Mutating a nanobody against a Gemmobacter HPt domain

The binder, a nanobody, covers a largely helical surface of an HPt domain-containing protein from Gemmobacter, along with the loop near that protein's N-terminus. The surface mixes hydrophobic side chains with positively charged ones. All structures and binding outcomes here are computed, and none is measured.

Target: MQFNTLPPEALAPIRDRFLVALRDRESRVQHAVATASTGEPAVLLDDIHKIRGVAPMLGMARLGALAADAEDRLEAWLNASFAPPRMPDDLQSCLRALHHAMREALD

Starting nanobody: QVQLQESGGGLVQPGGSLRLSCAASGSNLPLDSVGWYRQAPGKQREPVAISLVGGGSYYAEPVKGRFTISRDNAQNKVYLQMNSLKPEDTAVYYCWLLDDEGMDLSWGQGTQVTVSS

The two are predicted to dock like this:
């Protein structure tokens, strides 16, 4: 979904709040990438879910797509019938890409 | 979790009026920023109107001057008054809202508006 037909100032307050929240979320995603672990899985999932939901509204389509991929893969891993001790390589790569896109949005 | 339910759609003649309602319920009230979008058959979804929590209402150009977004904080409802309706306004209309705390975006199920002779 895009809001390209609305005036630019319509989204500015939403974008500003999103970026404030994104700074806090960036540190948790960075930690997950650095340790190949989730810390508190529900918190990380919630962070990624909210990026997935709001980023496209702000015209950040790539950030939203990377969050969607990360959320799906993280849920699949966490919902396995046992708790594997090591984060899968494809999930790690997905989180690194997400993290990079988050840093770019915060520039 | 916020739940959204749209109502007020229907069949109306060109030049007529409709008032859409969106009822919000759940744990993340009061409402922050709210809006409406629409999707016509075979077309991409497009924004219609937005009402920011700090004030200010904004409209897409095709509806400016004809549509008015409003809210009733006592009833946790959002409205879209649609006047001077045209066949081009035929679409499913969806409300959305953003909660204040976690930037959590919620969408409604949609209500059909058909403008036809």
């Amino acid at each position: 979904m895009q809001f390209n037909t609305l005036p630019p100032e319509a989204l500015a307050p939403i974008r500003d709040r999103f970026l404030v929240a994104l700074r806090d979320r960036e540190s948790r995603v960075q930690h997950a990438v650095a340790t190949a672990s989730t810390g508190e899985p529900a918190v990380l999932l919630d962070d990624i879910h909210k990026i997935r939901g709001v980023a496209p509204m702000l015209g950040m389509a790539r950030l939203g797509a990377l969050a969607a991929d990360a959320e799906d893969r993280l849920e699949a891993w966490l919902n396995a019938s046992f708790a594997p001790p090591r984060m899968p390589d494809d999930l790690q790569s997905c989180l690194r890409a997400l993290h990079h896109a988050m840093r770019e949005a915060l520039d | 979790q916020v739940q959204l339910q749209e109502s007020g759609g229907g069949l109306v003649q060109p030049g007529g009026s409709l008032r859409l309602s969106c009822a919000a319920s759940g744990s993340n009230l009061p409402l922050d920023s709210v809006g409406w979008y629409r999707q016509a058959p075979g077309k991409q979804r497009e924004p219609v109107a937005i009402s920011l929590v700090g004030g200010g209402s904004y409209y897409a150009e095709p509806v400016k001057g004809r549509f008015t977004i409003s809210r009733d904080n006592a009833q946790n409802k959002v409205y879209l008054q649609m006047n001077s309706l045209k066949p081009e306004d035929t679409a499913v209309y969806y409300c959305w809202l953003l909660d204040d705390e976690g930037m959590d975006l919620s969408w409604g199920q949609g209500t059909q508006v058909t403008v036809s002779s």

Numbering runs sequentially along each chain, without an antibody scheme. Each variant is made from the current lead, the best design so far, and compared with it.

1. Asp100, in the binder's CDR3, forms a salt bridge and a backbone hydrogen bond with the target's Arg17. What is the predicted net effect of mutating Asp100 to Ala? Result: essentially none, so the starting design stays. Alanine makes no lasting contact, but the binder's Met103 gains one with the target's Ala21. The lost bridge seems dispensable, perhaps because the binder's Asp32 also pairs with Arg17.

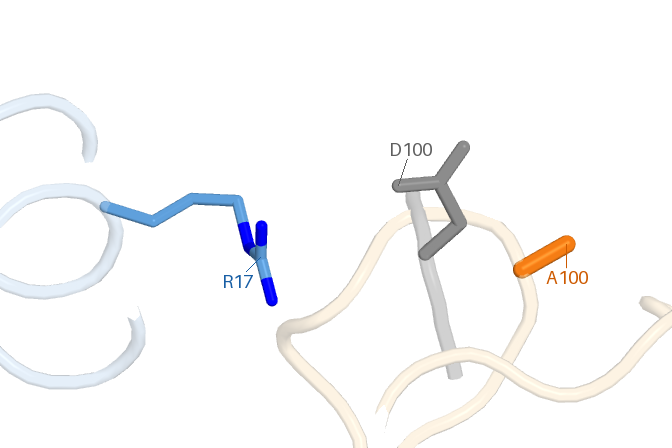
Asp100 to Ala beside Arg17, with the old side chain gray, the new one orange and target residues blue. The close-ups each come from a single predicted structure, whose polar contacts are dashed; the description keeps to bonds found in a majority of the models.

2. Leu105, in CDR3, rests against the target's Met57. Would Leu105 to Tyr be predicted to bind more poorly than the current lead, or at least as well? Result: far more poorly. No reliable binding arrangement emerges, so we can only infer that a large, polar-tipped ring fits this hydrophobic spot badly.

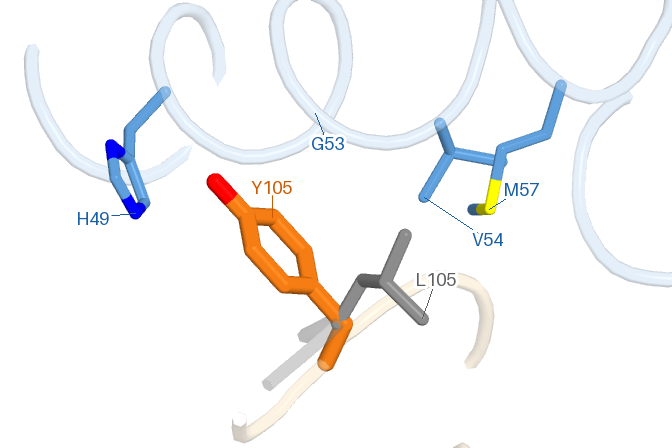
Leu105 to Tyr, with the target's His49, Gly53, Val54 and Met57.

3. Leu29, in CDR1, has no persistent contact with the target. Is the predicted effect of Leu29 to Val on affinity positive, negative or null? Result: positive, and this variant becomes the current lead. Valine makes no steady contact either, and the binder's Pro47 loses the target's Phe3. The contacts do not explain the gain.

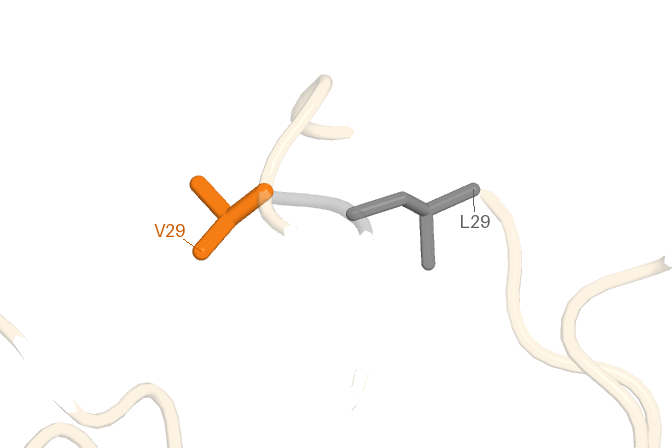
Leu29 to Val, with no target residue near enough to draw.

4. Leu98, in CDR3, lies against the target's Ile14. Can Leu98 to Thr out-bind the current lead in the prediction? Result: no, it falls far short. The complex cannot be placed with confidence. Threonine is shorter and more polar, and probably cannot cover Ile14 as leucine does.

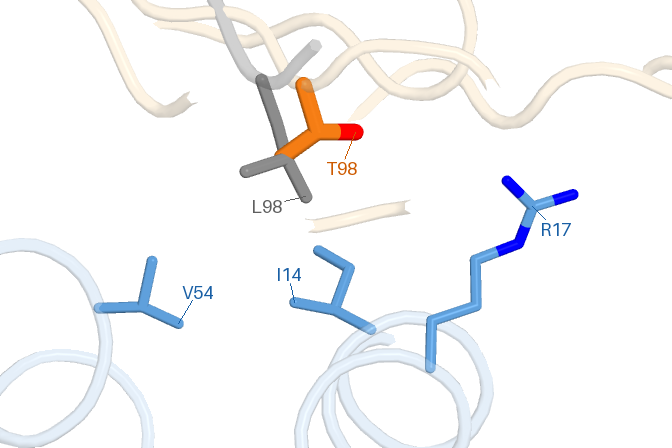
Leu98 to Thr, with the target's Ile14, Arg17 and Val54.

5. Met103, in CDR3, nestles against the target's Arg17, Phe18 and Val54. How is predicted binding affected by Met103 to Gln? Result: positively, and the mutation joins Val29 in the current lead. Glutamine hydrogen-bonds to the target's Arg25 and the backbone of Arg17, and leans on Lys50. Its amide, able to donate and accept hydrogen bonds, probably suits these polar neighbors better than methionine does. Nearby, the binder's Asp100 moves its salt bridge from Arg17 to Lys50, Glu101 gains a backbone hydrogen bond to Arg17, and Gly102 loses one to Arg25. The binder's Trp107 also reaches the target's Met57.

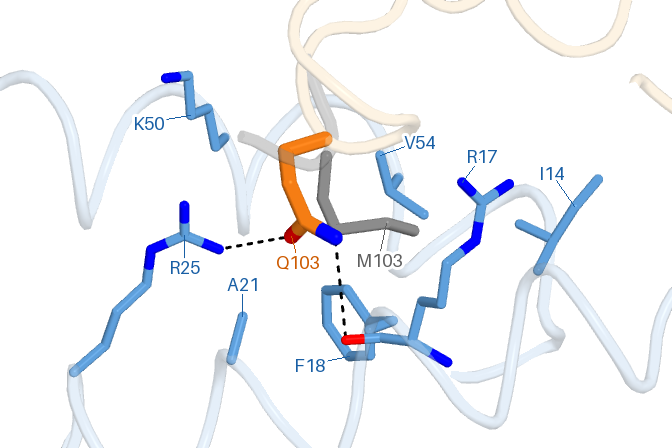
Met103 to Gln among target residues including Arg17, Phe18, Arg25 and Lys50.

6. Asp32, in CDR1, forms a salt bridge with the target's Arg17. What is the predicted net effect of Asp32 to Gln? Result: a large loss in binding. Glutamine finds no stable partner, and the binder's Asp100 loses its bridge to the target's Lys50. Polarity without negative charge appears insufficient here.

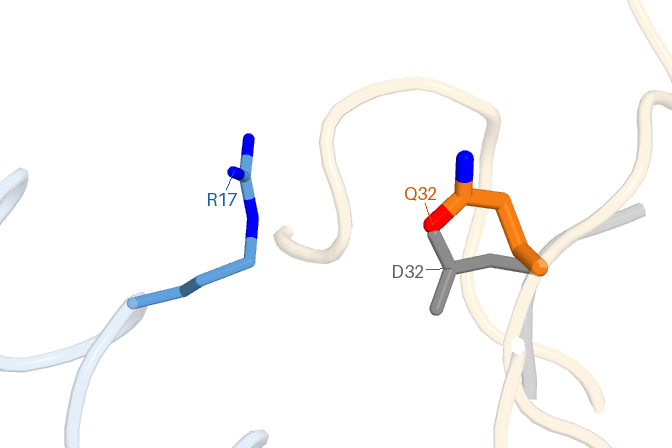
Asp32 to Gln, with the target's Arg17.

7. Return to Leu98, which covers the target's Ile14. One colleague expects Leu98 to Met to weaken binding and another disagrees; what does the prediction say? Result: binding is much weaker. Methionine touches the target's Val54 instead, while the binder's Ile50, Asp100 and Glu101 all lose interactions. Hydrophobicity alone seems inadequate, and leucine's branched shape probably matters.

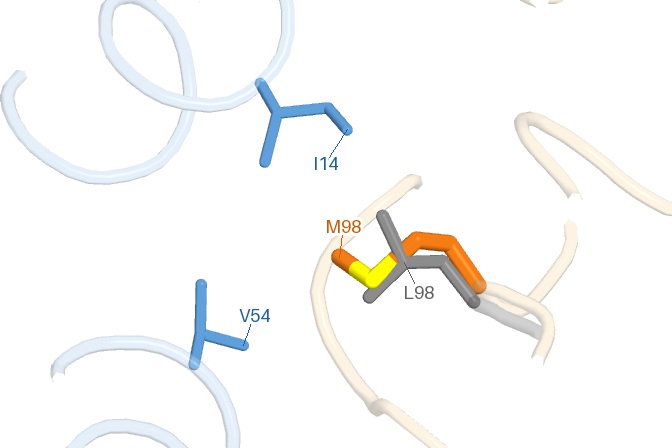
Leu98 to Met, with the target's Ile14 and Val54.

8. With Asp32 paired to the target's Arg17, is the predicted effect of Asp32 to Leu positive, negative or null? Result: strongly negative. Leucine holds no steady contact, and the binder's Glu101 loses its hydrogen bond to Arg17. Leucine branches much as aspartate does, which points to the missing charge as the cause.

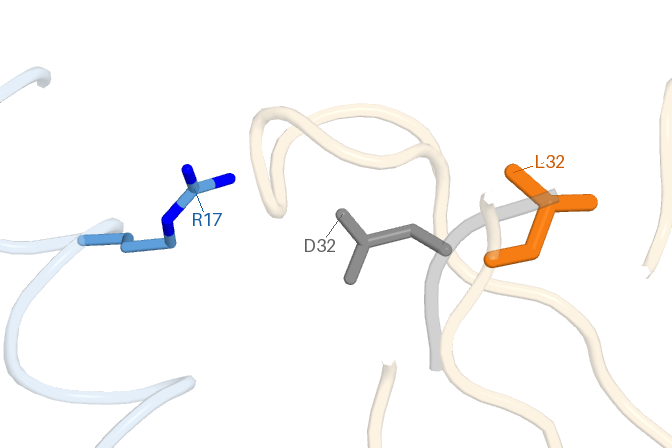
Asp32 to Leu, with the target's Arg17.

9. Gly102, in CDR3, only grazes the target's Arg17. Is Gly102 to Leu expected to out-bind the current lead? Result: no, it falls short. The new residue's backbone hydrogen-bonds to the target's Arg25, and the binder's Gln103 gains contacts, but the salt bridges from its Asp32 and Asp100 both disappear. Adding a side chain may reshape the loop at their expense.

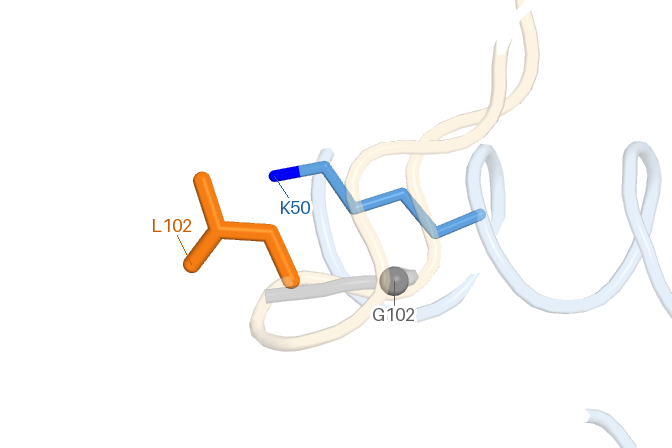
Gly102 to Leu near the target's Lys50, with the old binder overlaid on the new pose.

10. Asp104, in CDR3, sits against the target's Lys50. How does Asp104 to Glu affect computed binding? Result: negatively. Glutamate keeps that contact and hydrogen-bonds to the target's His49, but it also approaches the target's negatively charged Asp46. Repulsion there, and the binder's Asp100 losing its bridge to Lys50, plausibly outweigh the new bond.

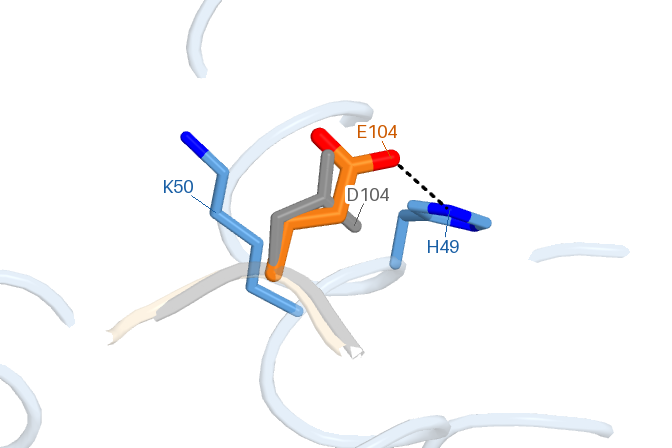
Asp104 to Glu, with the target's His49 and Lys50.

11. Tyr59, in CDR2, just brushes the target's Leu6 and Pro7. What net effect is predicted for Tyr59 to Leu? Result: no appreciable change, and the current lead stands. Leucine skims the same residues and the target's Thr5, suggesting that this peripheral position contributes little.

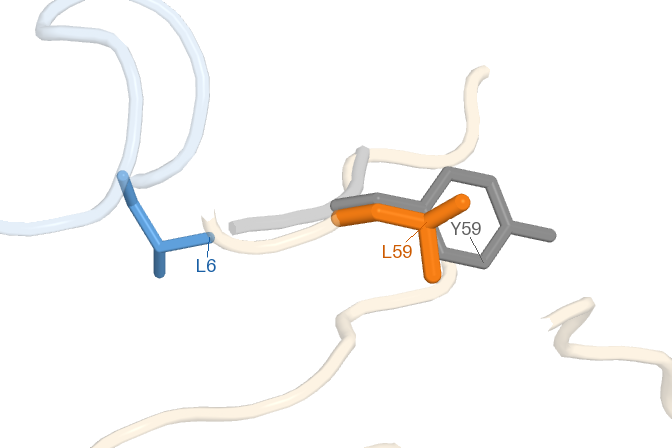
Tyr59 to Leu, with the target's Leu6.

12. Consider again Asp32 and its bridge to the target's Arg17. Would Asp32 to Trp be predicted to bind more poorly than the current lead, or at least as well? Result: far more poorly. The ring lies against Arg17, but the binder's Asp100 loses its bridge to the target's Lys50. Aromatic rings can interact well with arginine, yet this one apparently cannot replace a charge pair.

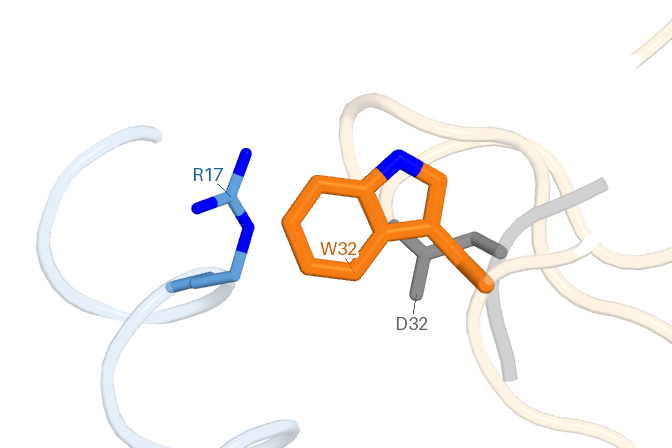
Asp32 to Trp, with the target's Arg17.

13. Tyr58, in CDR2, spans the target's Pro7, Glu9 and Ala10. Is the modelled effect of Tyr58 to Leu on affinity positive, negative or null? Result: negative. Leucine retains only Ala10, and the binder's Leu52 loses the target's Pro13. New framework contacts with the target's N-terminus do not compensate, so the ring's broad face probably matters.

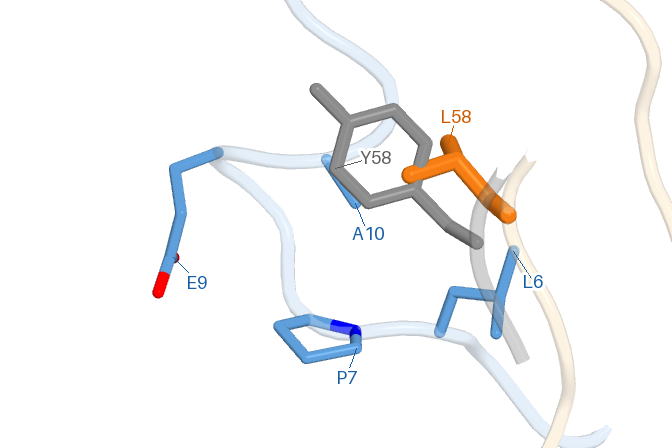
Tyr58 to Leu, with the target's Leu6, Pro7, Glu9 and Ala10.

14. Asp104 lies against the target's Lys50. Can Asp104 to Trp out-bind the current lead in the prediction? Result: no, it falls far short. Tryptophan touches both His49 and Lys50, but the binder's Leu105 and Trp107 lose the target's Val54 and Met57, respectively. As with glutamate, a larger side chain seems to unsettle its neighbors, and here the charge beside Lys50 is gone too.

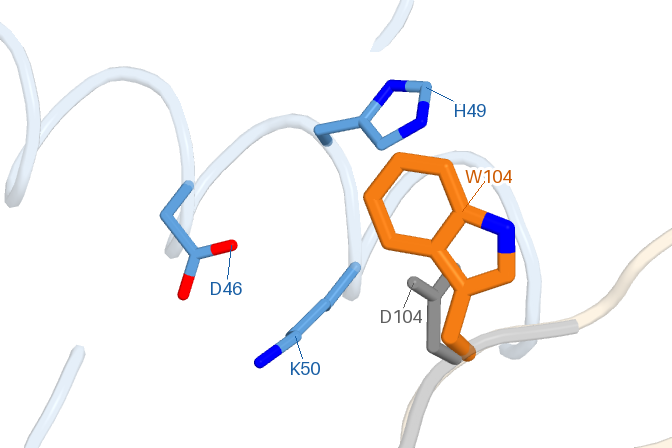
Asp104 to Trp, with the target's Asp46, His49 and Lys50.

15. Tyr58 covers the target's Pro7, Glu9 and Ala10. How is predicted binding affected by Tyr58 to Gly? Result: negatively. Glycine makes only glancing contacts, and the binder shifts position. Its Tyr37 reaches the target's Gly53 and Pro56, while its Pro47 and Ile50 leave the target's Leu6. The tyrosine ring may help seat this edge of the interface.

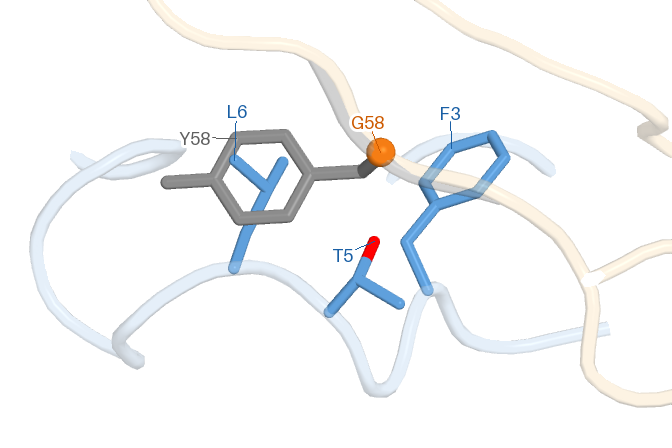
Tyr58 to Gly near the target's Phe3, Thr5 and Leu6, with the old binder overlaid on the new pose.

16. Gly102 has only a faint contact with the target's Arg17. What is the predicted net effect of Gly102 to Thr? Result: a net loss in binding. The threonine's backbone hydrogen-bonds to the target's Arg25 and Lys50, yet the bridges from the binder's Asp32 and Asp100 vanish. Polar and hydrophobic replacements pay the same price, suggesting that the loop relies on glycine's small size or flexibility.

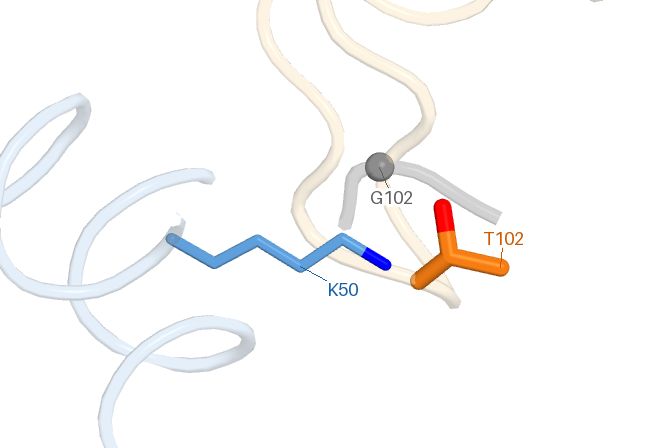
Gly102 to Thr near the target's Lys50, with the old binder overlaid on the new pose.

17. Leu98 rests on the target's Ile14. Colleagues differ over whether Leu98 to Trp binds more poorly than the current lead; what is predicted? Result: it binds far more poorly. Tryptophan reaches both Ile14 and Val54, but the binder's Leu52 loses Ile14, and its Asp32 and Asp100 lose their salt bridges. Shorter, more flexible and bulkier replacements all do badly, implying a close fit around leucine.

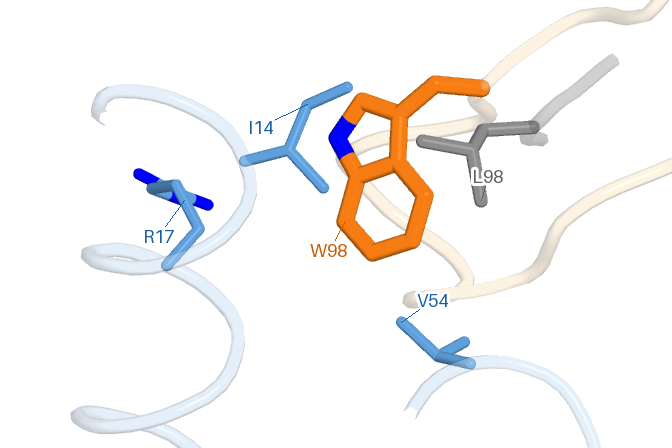
Leu98 to Trp, with the target's Ile14, Arg17 and Val54.

The best design overall carries Leu29 to Val and Met103 to Gln. It is predicted to bind far better than the starting nanobody, with a confidently modelled interface.

Final nanobody: QVQLQESGGGLVQPGGSLRLSCAASGSNVPLDSVGWYRQAPGKQREPVAISLVGGGSYYAEPVKGRFTISRDNAQNKVYLQMNSLKPEDTAVYYCWLLDDEGQDLSWGQGTQVTVSS

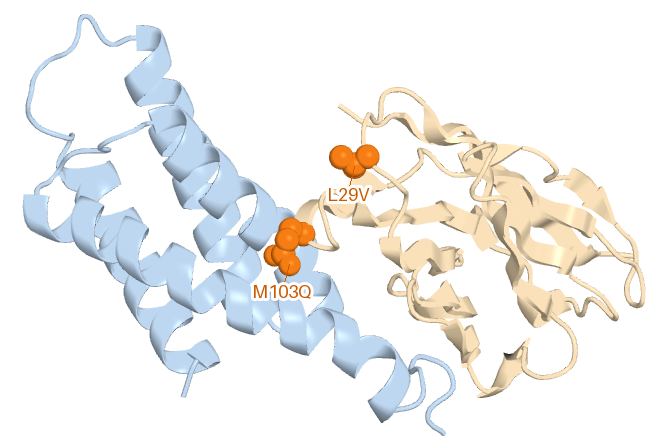
The final complex, with the target pale blue, the binder pale orange and the side chains that differ from the start as orange spheres.

What does this target want from a binder? The predictions favor closely fitting hydrophobic side chains: the binder's Leu98 against the target's Ile14, and its Leu105 against Gly53, Val54 and Met57. They also favor a broad ring at binder position 58, covering the target's Pro7, Glu9 and Ala10.

For the target's positive residues, they favor the binder's Asp32 opposite Arg17, a hydrogen-bonding Gln103 reaching Arg25 and the Arg17 backbone, and a short Asp104 beside Lys50. Val29 is preferred for reasons the contacts leave open. Position 59 tolerates leucine, and position 100 tolerates alanine in the starting design, though that is untested alongside Gln103.

The predictions argue against removing the charge at binder position 32, reshaping 98, shrinking 58, or enlarging 102, 104 or 105. New contacts deserve caution when they come at the cost of existing salt bridges and hydrophobic fit.